Charged and greasy side chains sit close together at this site, so a binder has to cover the nonpolar patches without burying a charge that has no partner. The target was an ABM domain-containing protein from Elasticomyces elasticus, and the binder was a 114-residue nanobody. All structures and effects on binding described here were computed, not measured.

Target sequence: MAETNPITLVAIVRIKDGKEARAKELWRMMHEDILANEFGRVAFRLHHQTDQPGTYIVIYEYASEAVRDEFMAKPLHVKVSTASKSEGLLVREVELGTDIRWVRPVEFQ

Starting nanobody: QVQLVETGGGLVQPGGSLRLSCTASGFSIKYETMTWYRQAPGKQRELVAVISASSKYINYTDSVRGRFTISRDNTKNMVYLQMNSLKPEDTAVYYCNVINSYSWGQGTQVTVSS

Numbering runs sequentially along each chain and follows no antibody scheme. In the starting model, the binder's CDR2 met the target's helical surface around D69, framework residues lay against target V78, T82 and K85, and CDR1 and CDR3 reached toward the target's loop residues. Each round made its replacements in the working design, meaning the best nanobody so far.

## Round 1

The binder with E32->Y, Y57->K and S101->Y was predicted to underperform the working design, and no reliable pose emerged. In CDR1, E32 had touched target L96 and hydrogen-bonded to target W102, while Y57 in CDR2 had covered target D69, E70 and A73. Lysine might seem to suit those acids, but it gave up a broad ring. S101 in CDR3 had made little contact, so its bulkier successor may have lacked room.

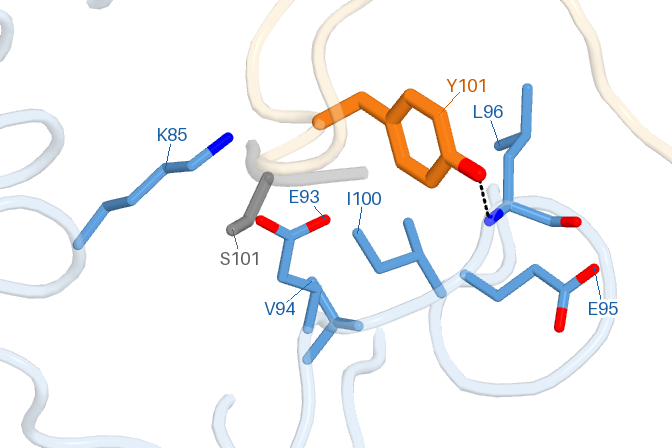
Binder S101->Y near target K85, V94 and I100, with the old side chain gray, the new one orange and target residues blue. These views use one predicted model apiece and draw its polar contacts as dashes; the text follows the consensus of the predictions, so the two can differ.

## Round 2

The variant with S54->H, N59->L and Y102->R behaved as a compromised binder in the prediction, without a trustworthy placement. In CDR2, S54 had hydrogen-bonded to target D69 through both backbone and side chain, whereas N59 only grazed target P75. Y102 in CDR3 had paired its backbone with target V94. Losing the compact serine hydroxyl was one plausible cost.

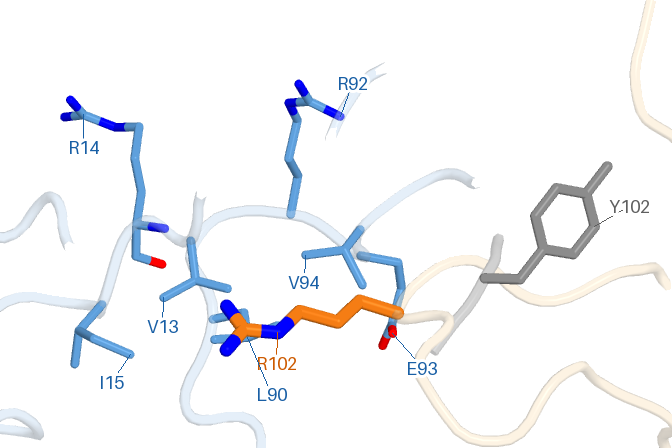
Binder Y102->R near target V13, L90 and V94, with the variant overlaid on the earlier pose.

## Round 3

According to the prediction, Y31->H and Y102->F made the binder worse at holding the target. Y31 in CDR1 had rested against target R68, and Y102's bond to target V94 involved only backbone atoms, which phenylalanine retains. Both replacements kept an aromatic ring. With the new pose uncertain, the contacts did not explain the loss.

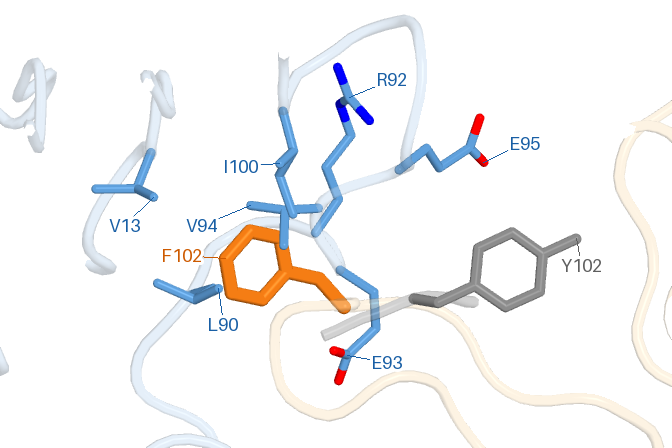
Binder Y102->F near target V13, L90 and V94, superimposed on the earlier pose.

## Round 4

The binder with S52->V and S103->T fell short of the working design in predicted binding, and its position was unresolved. S52 in CDR2 had hydrogen-bonded to target D69, which valine's side chain cannot do. S103 in CDR3 had only brushed target E93 and V94, making the missing hydroxyl at 52 the likelier problem.

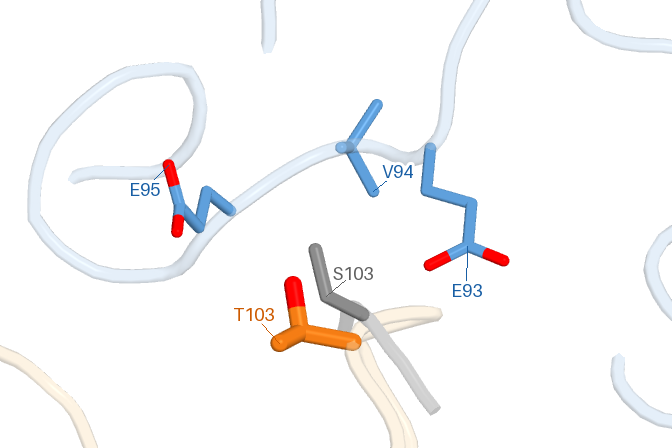
Binder S103->T beside target E93, V94 and E95.

## Round 5

Combining Y57->Q, I99->V and N100->T gave a weaker predicted binder with no dependable pose. In CDR3, I99 had nestled against target M72, H77 and V78, and N100 had touched target I100. Valine is a carbon shorter than isoleucine, and glutamine lacks tyrosine's flat face, so packing may have thinned in two places.

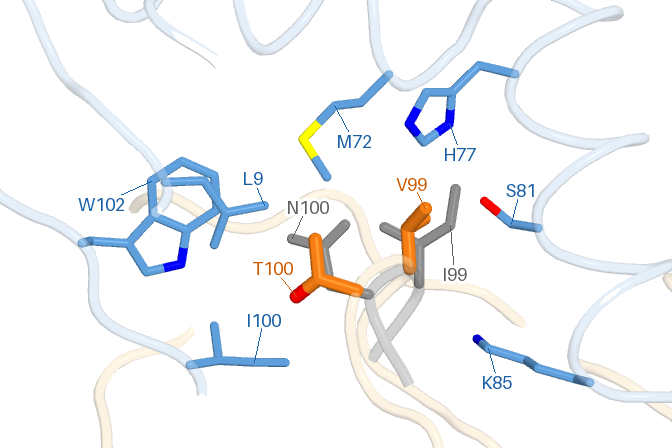
Binder I99->V and N100->T near target M72, H77 and I100.

## Round 6

By the prediction, S52->G, A53->P and I99->P loosened the binder's hold, leaving its placement unclear. Binder S52 and the A53 backbone had bonded to target D69, and the I99 backbone to target S81 and K85. Glycine has no hydroxyl, while proline has no amide hydrogen and restricts the chain, so several of those bonds were probably at risk.

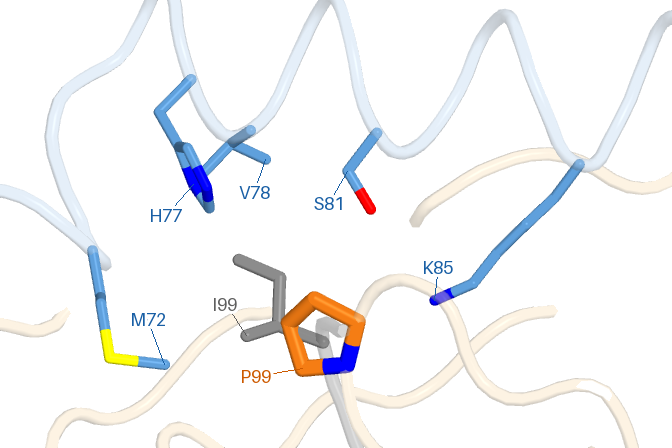
Binder I99->P among target M72, H77, V78 and S81, overlaid on the earlier pose.

## Round 7

The binder with T33->K and S54->D was expected to bind less well than the working design and could not be placed reliably. T33 in CDR1 had lain against target M72, an awkward neighbor for a charge. Aspartate at 54 replaced a hydrogen-bond donor beside target D69 with a second acid, which could have repelled it.

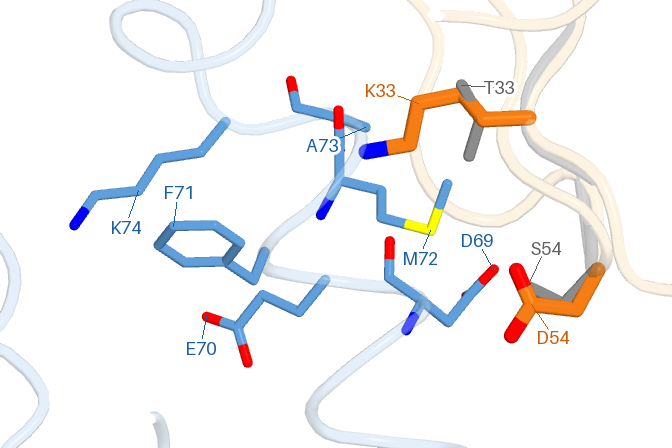
Binder T33->K and S54->D near target D69 and M72, superimposed on the earlier pose.

## Round 8

The variant with S54->R and N100->I came out as a poorer binder in the model, lacking a credible pose. On paper, arginine complemented target D69 and isoleucine suited target I100. However, S54 had bonded to that acid at close range, and a long side chain may have been unable to reproduce the geometry.

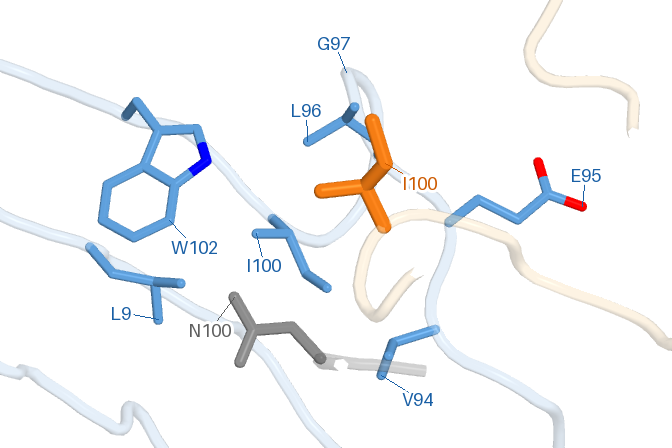
Binder N100->I near target L96, I100 and W102, laid over the earlier pose.

## Round 9

According to the prediction, N100->Y and Y102->K weakened the binder's grip, and the arrangement of the complex remained uncertain. The small binder N100 had sat against target I100, with binder Y102 running alongside target V94. Extra bulk at the first position or a charge at the second could have disturbed this stretch of CDR3.

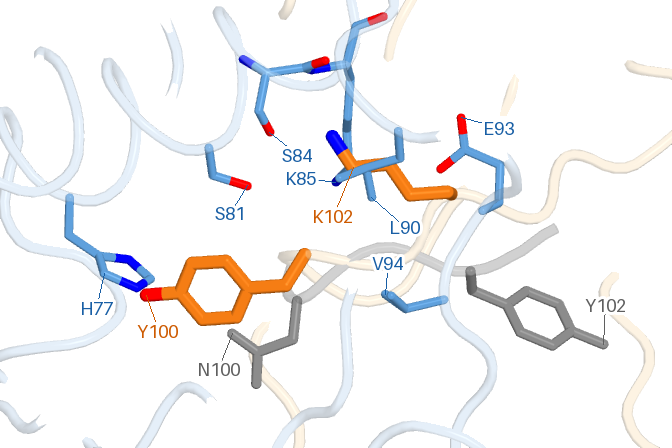
Binder N100->Y and Y102->K near target K85, L90 and V94, overlaid on the earlier pose.

## Round 10

The binder with F27->I and Y57->H trailed the working design in predicted affinity, without settling into a clear pose. F27 in CDR1 had leaned on target L96, and binder Y57 had spanned target D69, E70 and A73. Both new side chains were smaller and may have covered these surfaces less fully.

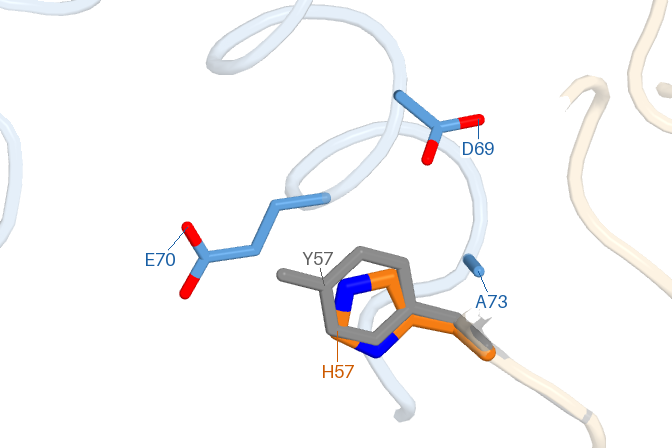
Binder Y57->H beside target D69, E70 and A73, superimposed on the earlier pose.

## Round 11

The variant with S54->G and Y57->W was modelled as an impaired binder whose orientation was unreliable. Glycine removed a hydroxyl that had bonded to target D69, and tryptophan put a larger ring against the same helix. Every replacement at 54 had now accompanied a loss, suggesting that serine fitted well, although none was tested alone.

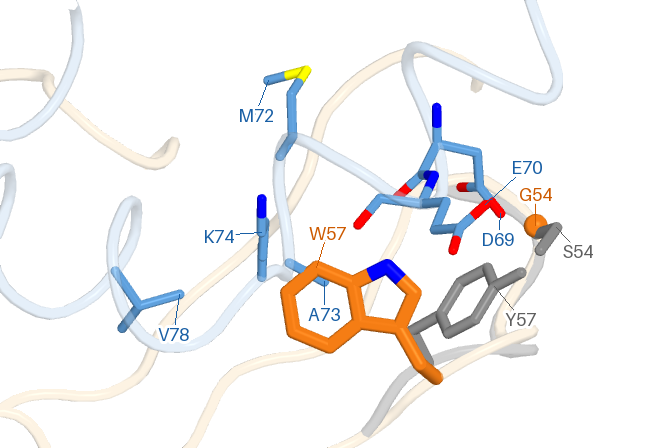
Binder Y57->W and S54->G near target D69, E70 and A73, laid over the earlier pose.

## Round 12

In the prediction, F27->L, Y31->T and S52->P left the binder less able to hold the target, with no convincing pose. The first two removed CDR1 rings that had touched target L96 and R68, respectively. Proline, like valine and glycine before it at 52, offered no hydroxyl to target D69.

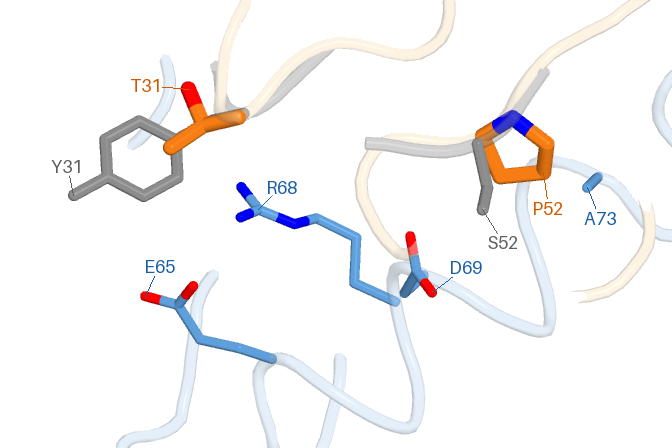
Binder S52->P and Y31->T near target E65, R68 and D69, overlaid on the earlier pose.

## Round 13

The binder with I99->R and Y102->V was computed to underperform the working design, and its pose was doubtful. Arginine brought a charge to where isoleucine had met target M72, H77 and V78, probably a poor match for that largely nonpolar patch. Valine at 102 could in principle keep the backbone bond to target V94, but offered less surface.

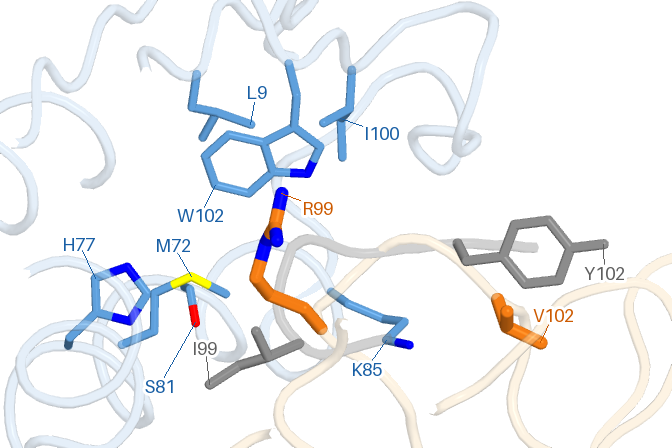
Binder I99->R and Y102->V with target M72, H77, S81 and K85.

## Round 14

The variant with E32->V, N59->M and N100->I behaved as a weaker binder in the prediction and found no dependable placement. All three exchanged polar groups for greasy ones, near target L96, P75 and I100, respectively. Valine also forfeited E32's hydrogen bond to target W102. None of the rounds so far had been carried forward.

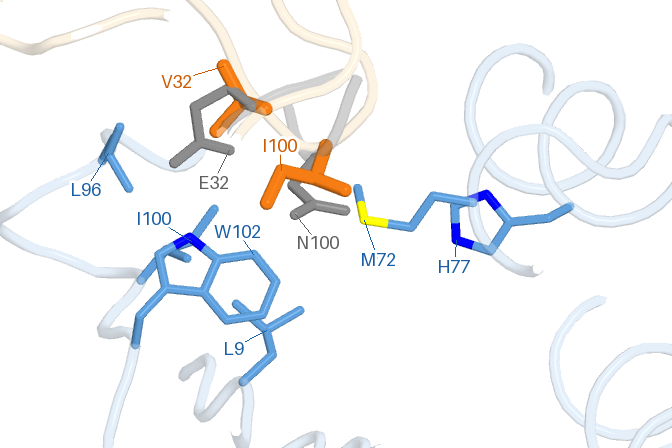
Binder N100->I and E32->V near target L96, I100 and W102.

## Round 15

According to the prediction, F27->Y, N97->S and Y102->F made the binder far better at holding the target, and all three entered the working design.

Binder Y27 kept the contact with target L96. In CDR3, N97 had hardly reached target K85, but S97 hydrogen-bonded to it. F102 no longer made the backbone bond to target V94 and instead packed against target V13, L90 and V94, a nonpolar cluster that should suit a ring without a hydroxyl. Elsewhere, binder E32 lost its contact with target L96, and binder I99 lost its backbone bond to target S81.

Y102->F had also been part of the loss in round 3, so any benefit seemed to depend on the accompanying residues. The gain could only be credited to the trio.

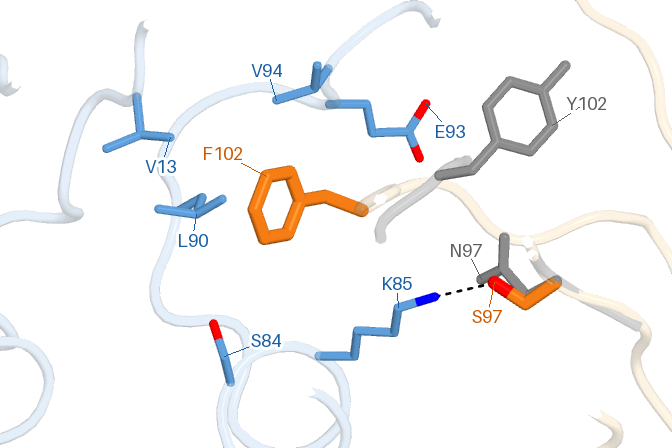
Binder Y102->F and N97->S near target V13, K85, L90 and V94, with the old binder laid onto the new pose.

## Round 16

The binder with Y31->H and S101->D was predicted to outbind the working design, and both replacements were kept.

By then, binder Y31 only skimmed target E65 and R68. H31 hydrogen-bonded to target E65, made a backbone bond with target R68 and packed against target W102, consistent with a compact ring that can also make polar contacts. Binder D101 preserved serine's backbone bond to target K85 and its contact with target L96. Its charge may have complemented the lysine, though no salt bridge appeared.

Nearby, binder N100 gained a backbone bond to target R92, and F102 traded target V94 for V91 and R92. Since Y31->H had also featured in round 3, context again seemed to matter, and neither replacement was isolated.

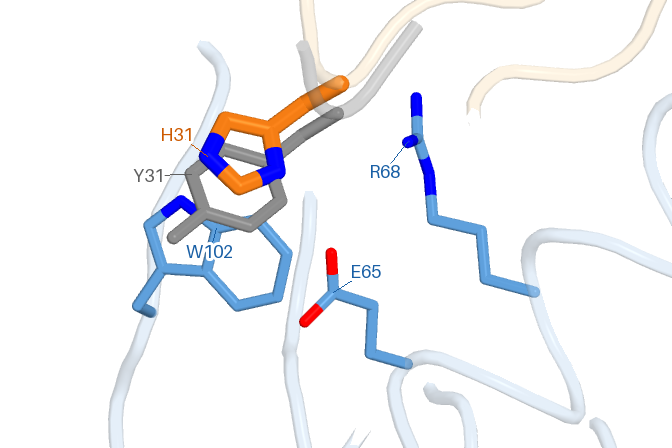
Binder Y31->H with target E65, R68 and W102.

## What the predictions favored

The round 16 design was the best overall, carrying F27->Y, Y31->H, N97->S, S101->D and Y102->F. Its predicted binding was far better than the starting design's, although the modelled interface was only moderately confident.

Final nanobody: QVQLVETGGGLVQPGGSLRLSCTASGYSIKHETMTWYRQAPGKQRELVAVISASSKYINYTDSVRGRFTISRDNTKNMVYLQMNSLKPEDTAVYYCSVINDFSWGQGTQVTVSS

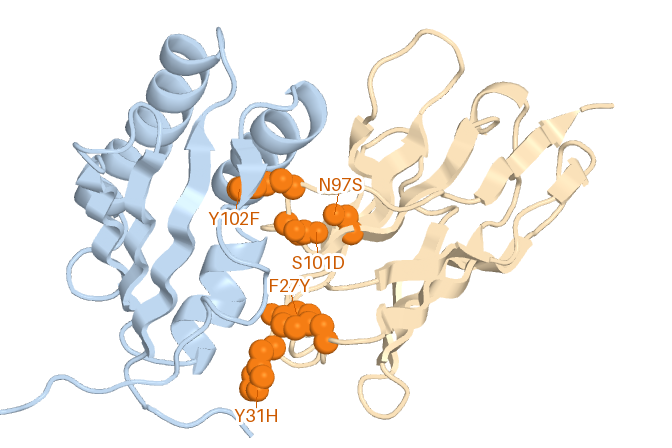
The whole final complex, with the target pale blue, the binder pale orange and side chains that differ from the start as orange spheres.

The predictions favored small hydroxyl groups at binder 52 and 54 for target D69, with Y57 lying across the same helix. They also favored polar partners for the other charges, with binder H31 at target E65, E32 in a salt bridge with target R68, and S97 at target K85. That lysine also bonded to the backbones of binder D101 and S103 and lay against framework Y37 and W104.

For the nonpolar patches, the favored design put an aromatic ring at binder 27 against target L96, phenylalanine at 102 against target V13, L90 and V91, and isoleucine at 99 against target H77 and V78, backed by binder L47 and V50.

The models argued against losing the CDR2 serines, putting proline in the contact loops, placing positive charge at 33, 99 or 102, or swapping N100 for a bulky hydrophobe. Those warnings all came from combined replacements with uncertain poses, so they remain tentative, especially as two replacements from one losing round ended up in the best design.